The surface this nanobody covers on bacterial DSBA oxidoreductase has two main parts: a helix that displays an arginine among hydrophobic side chains, and a neighbouring group of loops that offers both nonpolar patches and backbone hydrogen bonds. The target's N-terminus lies at one edge. However plausible they look, the structures and binding effects described here are computed, not measured.

Target sequence: MITTATGELSLPVSDRDHIRGPKNAPVTLVEYSDYECPYCGRAHFIVKELQQLTGDLMRFVYRHFPLTSVHPHAEQAAEAAEAAGAQGKFWEMHNHLLEHQQALDRKHLIEYAANLGLDVPRFSHELAEHAHVARIREDLLSGIQSGVNGTPTFFINGVRHDGSYDLRSLLAAIQNAAES

Starting nanobody: QVQLVETGGGLVQPGGSLRLSCTASGFTVSDLLMNWVRQAPGKGLEWLSGISAGSGNTTYADSVKGRFTISRDNAKNTLYLQMNSLQPDDTAVYFCAKEPDVVFSDDGSLSVEDYWGQGTQVTVSS

In silico complex, binder last:
């Protein structure tokens, strides 16, 4: 009775998502990603350049897909991003985590929160209580249902991008989706 | 081969309780993150609760926190969900699920495989 994956996004983008870029952009790029995955770290810089090149054409959505069986800090890094998001700093923490993937232990996560000017006692409490794990696991489940088969996985206007995720390939796919 | 069999569903009145069981074969439930999810009529899957490998740390969705309790019996290789204070909105098919397997392909891509059972129906009605 659970629907098998079809290569289309099973959970539509909504206000629950972390969205960066124009609200009414004709193209929505969704990334399912793991903060401890080196490929996701490389994709981070590709996405930053895509945002510069596409301007108002594209909005970017980040969804958690922590591969906890192989990445021991991935879920707690995702929890840090959500705890920062609860204080209005999701994207600042998101960038920092992907740019410091070798330092995702609890001590470093708390240092990052302090450097961002967050309420550190609140941040630390939310990590200790796993306040955001349900949201992270909802993202994970939605990715599995959508046919996510590795990290990073991109969806362009709800359709899984099966090609290379290098800049040229993603830019071409985004531009093509904008013209449809 | 991996199998998960959910049992313990049924009809219950509002405010009532049920205990669901999920018997696993082909793997050891304490070695993996195990989850309960449900699907209400006409809706998508909702994650409810998880229990971690080893230490057995538990987590819950806000919608069930305080009412549902996940546990396991390692000797029986069985996962449980104790559901109390059931309400009509809890009507759904309930599934247990193991942590997805991660498999690397020869071309460097990852495969994610997931397993869950056929589910057990819970109906909360007057």

Numbering is sequential along each chain and follows no antibody scheme. At the start, the binder's framework, CDR1 and CDR2 meet the target helix from Val133 to Gln145, while CDR3 reaches the target's Phe65, Ile144, Asn149 and Gly150. Each variant is built on and compared with the template, meaning the best design so far.

Proline 100 to leucine, in CDR3, computes as flat for binding against the starting template. Proline rests on the target's Ile144, whereas leucine lies against Arg137 in a shifted pose. The binder's Asp101 gains hydrogen bonds to target Thr68 and Ser69, but other CDR3 contacts with Asn149 and Ile144 disappear. Gains and losses may cancel, and proline stays.

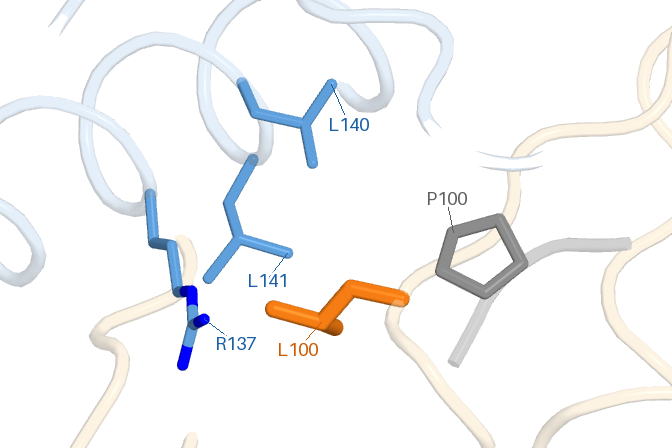
Proline 100 to leucine, with the old side chain in gray laid onto the new pose, the new one in orange, and target Arg137, Leu140 and Leu141 in blue. Only one of the repeated predictions is pictured each time, with dashes for its possible hydrogen bonds; the discussion ignores those that don't recur across predictions.

Following a swap of leucine 33 to phenylalanine in CDR1, the target is predicted to be bound worse than by the template. Leucine sits against the target's Arg137, and the variant cannot be placed reliably. An aromatic ring can stack on arginine, but here it may be the wrong shape for the space.

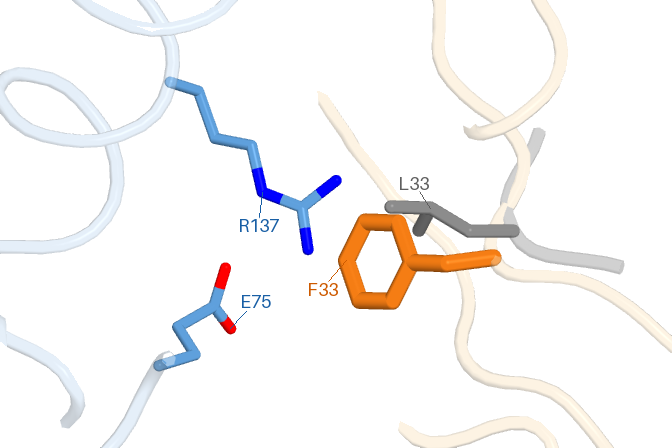
Leucine 33 to phenylalanine, with target Glu75 and Arg137.

Changing leucine 110 to isoleucine in CDR3 is expected to raise binding. The side chain's contact moves from the target's Gly150 to Leu67. Branching closer to the backbone may let it meet that leucine, which offers more hydrophobic surface than a glycine. This variant becomes the template.

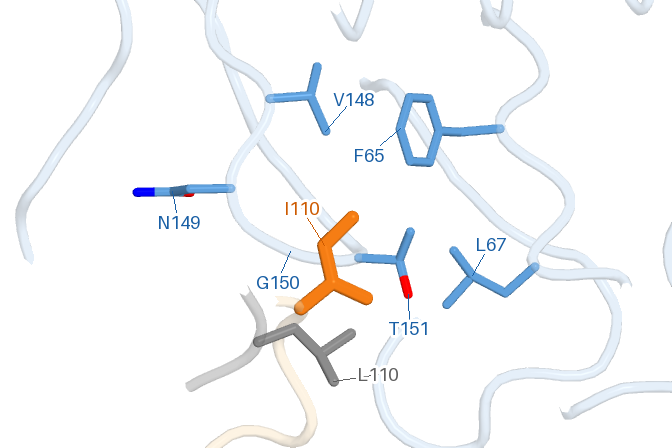
Leucine 110 to isoleucine, among target Phe65, Leu67 and Val148 through Thr151.

Asparagine 35 to tyrosine in CDR1, together with glutamate 99 to histidine, proline 100 to glutamine and valine 112 to asparagine in CDR3, computes as strongly negative for binding. In the template, Glu99 hydrogen-bonds to target Thr68 and Ser69, Pro100 and Val112 touch target Ile144 and Asn149, and Asn35 grazes target Arg137. No dependable complex emerges, and the loss cannot be assigned to any one swap.

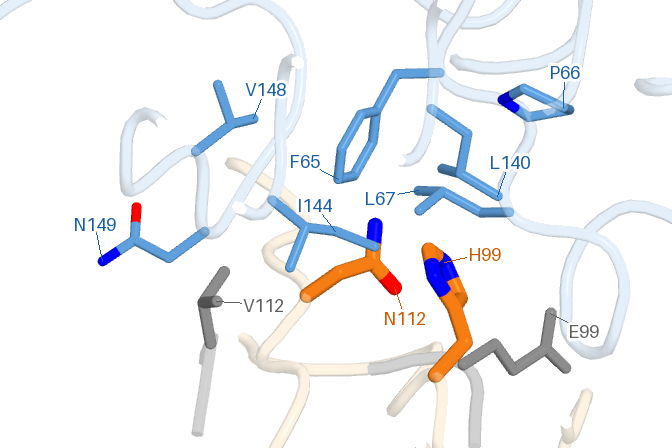
Valine 112 to asparagine and glutamate 99 to histidine, near target Phe65, Leu67, Ile144 and Asn149.

With aspartate 114 changed to tryptophan in CDR3, the target is predicted to be bound about as well as by the template. Aspartate only brushes the target's Ile144, while the indole covers both Leu140 and Ile144. Backbone hydrogen bonds appear elsewhere, but binder Pro100 loses target Ile144 and binder Thr59 loses target Val133. The ring seems to trade one set of contacts for another, and it is not kept.

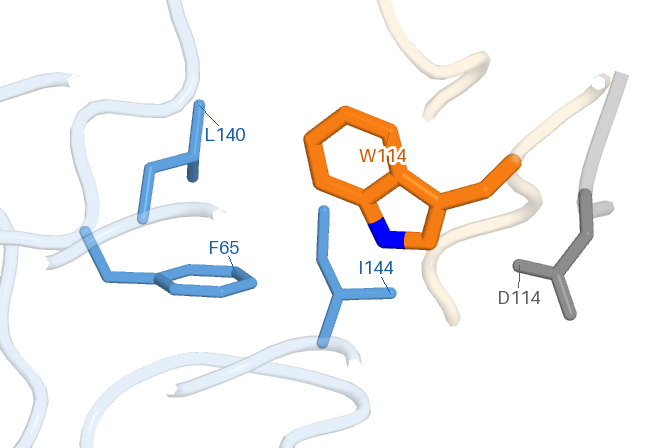
Aspartate 114 to tryptophan, overlaid in the new pose with target Phe65, Leu140 and Ile144.

Swapping leucine 33 to glutamate, threonine 59 to aspartate in CDR2, proline 100 to tryptophan and aspartate 114 to valine is expected to lower binding. The new contacts look attractive: Glu33 forms a salt bridge with target Arg137, and Trp100 and Val114 meet target Leu140 and Ile144. However, position 59 loosens from target His130 and Val133, and binder Glu99 loses its hydrogen bond to target Thr68. The salt bridge may not repay those losses and the cost of burying charge.

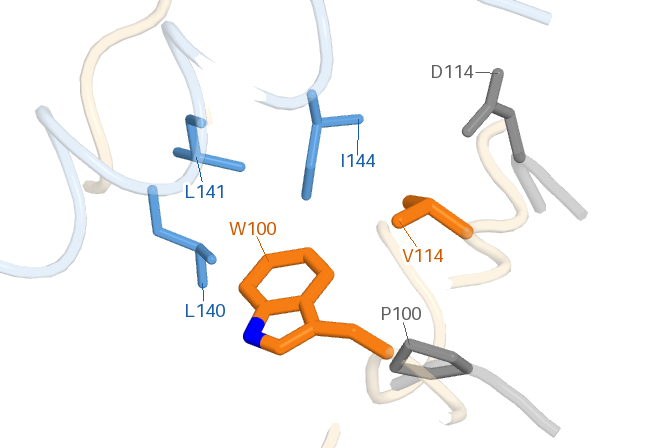
Proline 100 to tryptophan and aspartate 114 to valine, overlaid in the new pose with target Leu140, Leu141 and Ile144.

Serine 109 to methionine, in CDR3, is flat for computed binding. Serine has no steady partner, while methionine reaches the target's Tyr165, and binder Val112 picks up target Leu67. The added contacts bring no evident benefit, perhaps because they remain partly exposed, so the template keeps serine.

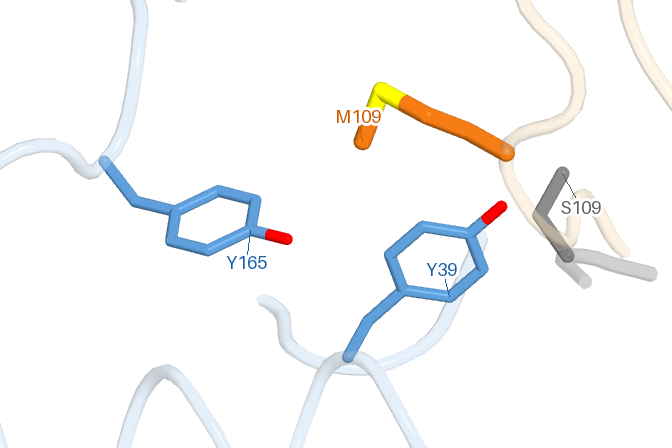
Serine 109 to methionine, overlaid in the new pose with target Tyr39 and Tyr165.

Following asparagine 35 to arginine, glycine 50 to lysine in CDR2, threonine 59 to aspartate and serine 109 to lysine, predicted binding is far worse than the template's. The variant finds no convincing placement. Binder Asn35 and Gly50 both lie at the edge of target Arg137, so long cationic replacements could crowd and repel it, although neither is tested alone.

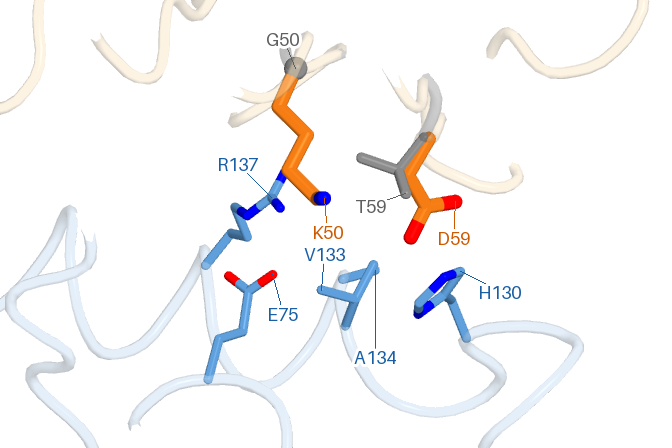
Threonine 59 to aspartate and glycine 50 to lysine, laid onto the earlier pose by target His130, Val133 and Arg137.

Changing tyrosine 115 to alanine in CDR3 is expected to raise binding greatly. Tyrosine makes no lasting target contact, and alanine only skims the target's Ile144. The gains come elsewhere: binder Pro100 reaches target Phe65, binder Ile110 reaches target Val148, and the backbone of binder Asp106 bonds to target Tyr39, though binder Val112 leaves target Asn149. Removing the ring plausibly lets the whole loop settle better. Ala115 joins Ile110 in the template.

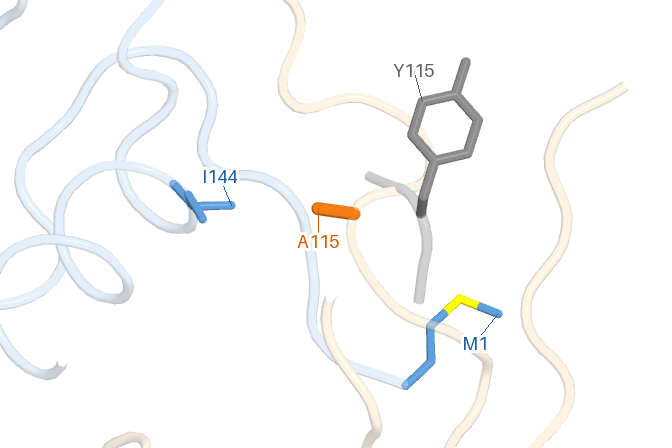
Tyrosine 115 to alanine, with target Met1 and Ile144.

Serine 109 to proline computes as strongly negative for binding against this new template. Serine now lightly touches the target's Asn149 and Gly150, and with proline the pose becomes uncertain. Since methionine is tolerated in the earlier template, the likely problem is proline's restricted backbone, right beside the main-chain hydrogen bond between binder Ile110 and target Asn149.

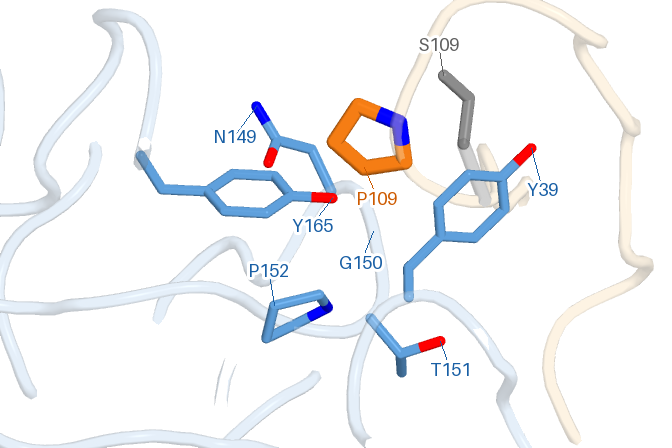
Serine 109 to proline, laid onto the earlier pose by target Tyr39, Asn149, Gly150 and Thr151.

After aspartate 31 to serine in CDR1, plus serine 105 to aspartate, aspartate 107 to glycine and isoleucine 110 to leucine in CDR3, the target is predicted to be bound better than by the template. Asp105 lies against target Tyr39 and hydrogen-bonds to it, replacing bonds from the binder's backbone at 106 and 107. Gly107 pairs backbone to backbone with target Thr151, perhaps helped by its flexibility. Leu110 keeps isoleucine's partners except target Val148, and Ser31 just reaches target Ser69. All four swaps enter the template, and their individual shares are unknown.

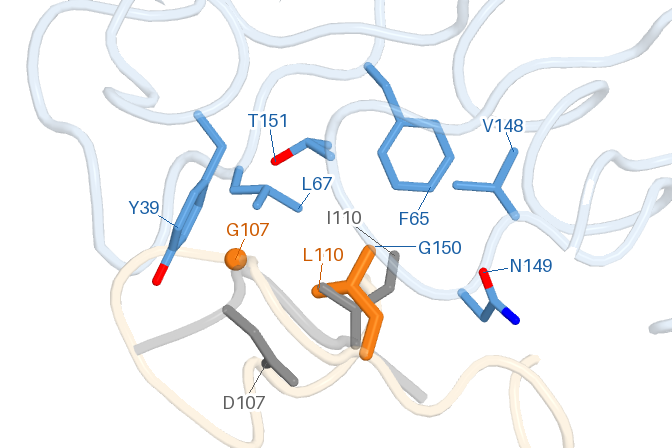
Isoleucine 110 to leucine and aspartate 107 to glycine, with target Tyr39, Phe65, Leu67, Asn149 and Thr151.

Swapping leucine 33 to asparagine, glutamate 99 to arginine, aspartate 105 to tryptophan and aspartate 106 to methionine is expected to lower binding sharply. The original residues hold the target's Arg137, Leu67 through Ser69, Tyr39 and His71, respectively. With all these sites disturbed and three acidic groups gone from CDR3, no trustworthy pose remains to show which change matters most.

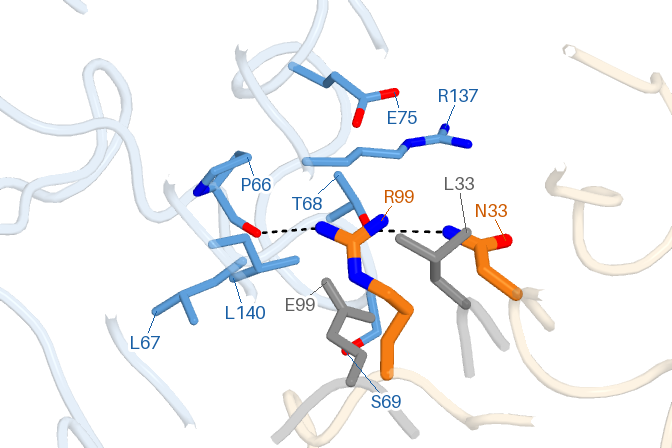
Glutamate 99 to arginine and leucine 33 to asparagine, near target Leu67, Thr68, Ser69 and Arg137.

Glutamate 99 to arginine, on its own, is strongly negative for computed binding. Glutamate hydrogen-bonds to the backbone of target Thr68 and Ser69 and to the Thr68 side chain. Arginine is longer and donates hydrogen bonds where a carboxylate accepts them, which probably explains why the variant has no settled pose. This swap alone could account for the preceding result.

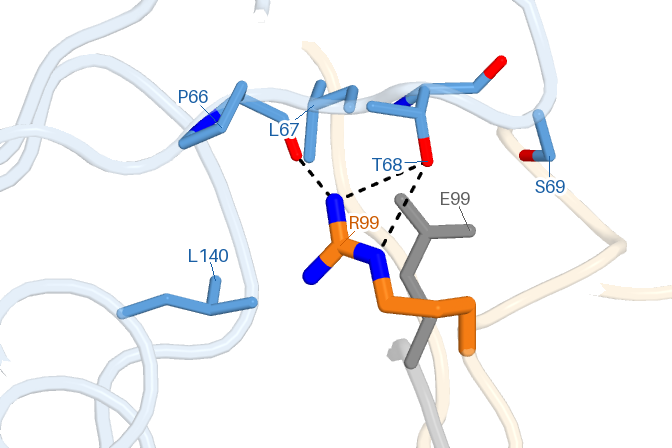
Glutamate 99 to arginine, with target Pro66 through Ser69 and Leu140.

Following glutamate 99 to aspartate, valine 102 to serine, aspartate 105 to glycine and leucine 110 to glycine, the target is predicted to be bound far worse than by the template. Each swap shrinks a CDR3 contact residue, and the complex cannot be modelled with confidence. Aspartate may fall short of target Thr68, while the others give up side chains that meet target Val70, Tyr39 and Phe65. These effects cannot be separated.

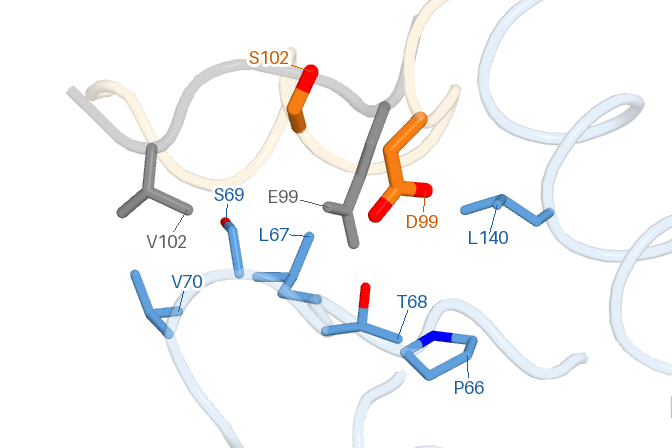
Glutamate 99 to aspartate and valine 102 to serine, laid onto the earlier pose by target Pro66 through Val70.

Changing leucine 33 to isoleucine is expected to lower binding. Isoleucine contacts the target's Thr68 instead of Arg137. Binder Thr59 moves from target Val133 to His130 and loses its hydrogen bond to Arg137, and binder Glu99 no longer packs against target Thr68. As phenylalanine also fares worse, leucine's particular shape seems to matter beyond its hydrophobicity.

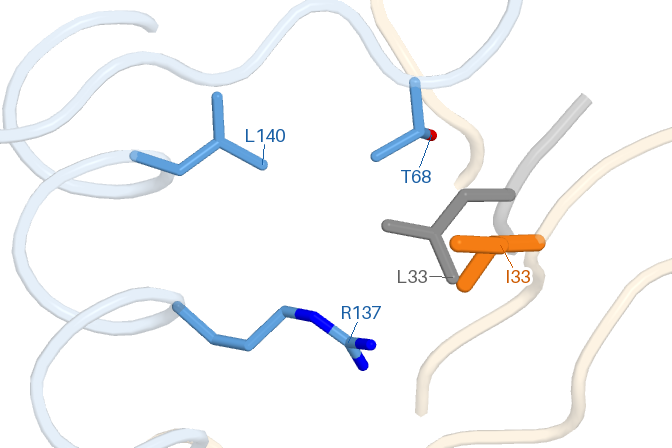
Leucine 33 to isoleucine, with target Thr68, Arg137 and Leu140.

Leucine 110 to threonine computes as strongly negative for binding. Leucine touches the target's Phe65, Leu67, Asn149 and Gly150, of which threonine retains only Leu67. The pose shifts, and the backbone bond at 110 moves from target Asn149 to Thr151, which binder Gly107 loses. Despite some new contacts elsewhere, a small polar residue seems unable to hold the loop in register.

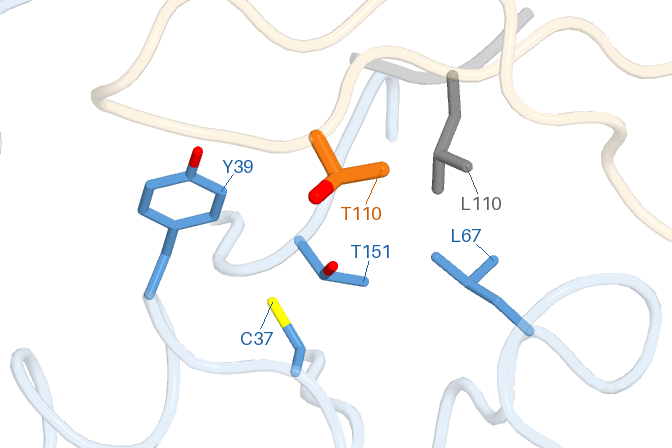
Leucine 110 to threonine, overlaid in the new pose with target Cys37, Tyr39, Leu67 and Thr151.

With valine 102 changed to glutamate, the target is predicted to be bound much worse than by the template. Valine makes a hydrophobic contact with the target's Val70, whereas glutamate merely brushes Ser69. The binder shifts, losing its links from Thr59, Gly107 and Leu110 to target Arg137, Thr151 and Phe65, respectively. A charge at this nonpolar spot appears to unsettle even distant contacts.

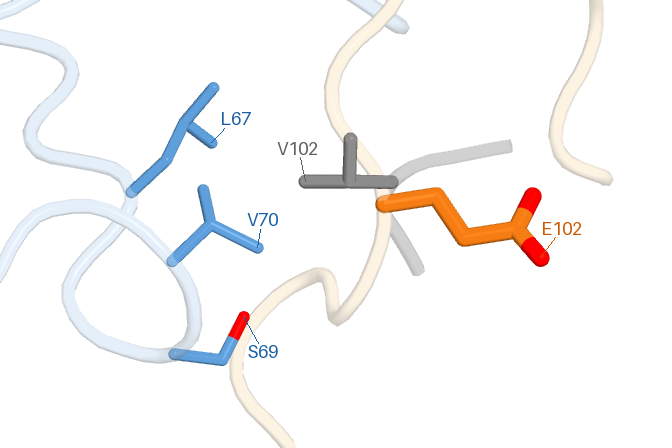
Valine 102 to glutamate, with target Leu67, Ser69 and Val70.

Swapping asparagine 35 to isoleucine, proline 100 to leucine, leucine 110 to glutamine and glutamate 113 to leucine is expected to lower binding steeply. In the template, Asn35 hydrogen-bonds to target Arg137, Pro100 spans target Phe65 and Ile144, and Glu113 in CDR3 has no regular partner. The variant's placement is unresolved. A penalty for polar glutamine at 110 would agree with the threonine result, but the other swaps may contribute.

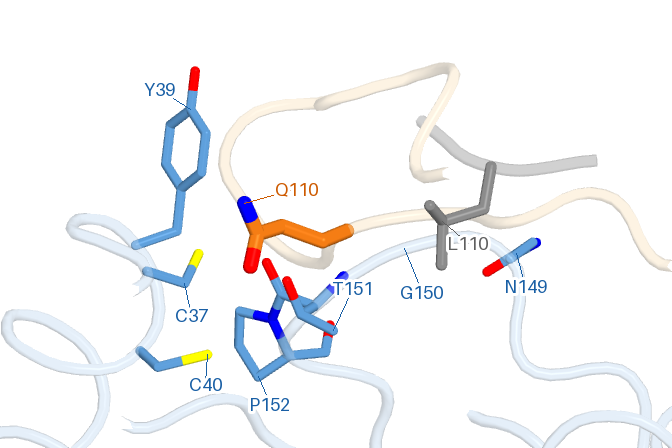
Leucine 110 to glutamine, laid onto the earlier pose by target Tyr39 and Asn149 through Pro152.

The best design overall combines aspartate 31 to serine, serine 105 to aspartate, aspartate 107 to glycine and tyrosine 115 to alanine, with position 110 back at its original leucine. Its interface is modelled confidently, and its predicted binding is far better than the start's.

Its sequence is: QVQLVETGGGLVQPGGSLRLSCTASGFTVSSLLMNWVRQAPGKGLEWLSGISAGSGNTTYADSVKGRFTISRDNAKNTLYLQMNSLQPDDTAVYFCAKEPDVVFDDGGSLSVEDAWGQGTQVTVSS

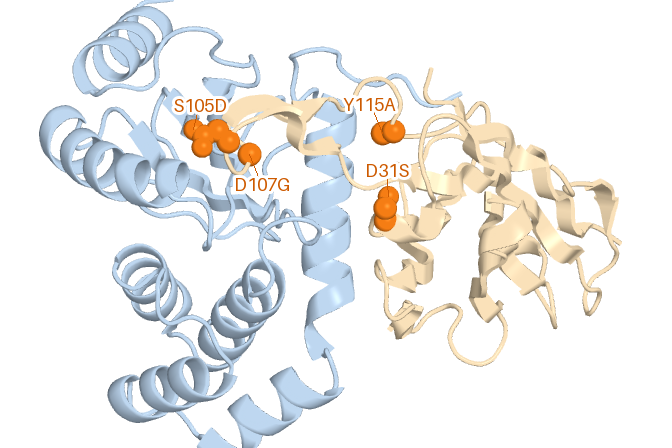
The whole final complex, with the target in pale blue, the binder in pale orange and side chains that differ from the start as orange spheres.

Along the target's helix and N-terminus, the predictions favor a binder that surrounds Arg137 with its own Leu33, Asn35, Trp47 and Thr59, combining nonpolar packing with neutral hydrogen bonds. Framework Val37, Leu45, Phe95 and Trp116 supply further hydrophobic cover, though no variant tests the framework.

On the target's loops, they favor glutamate at binder position 99 for Thr68 and Ser69, a compact hydrophobe such as valine at 102 for Val70, and leucine or isoleucine at 110 for the patch around Phe65 and Leu67. Alanine is much preferred to tyrosine at 115, and binder Asp105 and Gly107 are supported as part of a group. Larger hydrophobes at 100, 109 or 114 bring no predicted gain. The swaps to avoid are phenylalanine or isoleucine at 33, charge reversal at 99, an acid at 102, proline at 109, a polar residue at 110 and, more tentatively, positive charge beside the target's Arg137.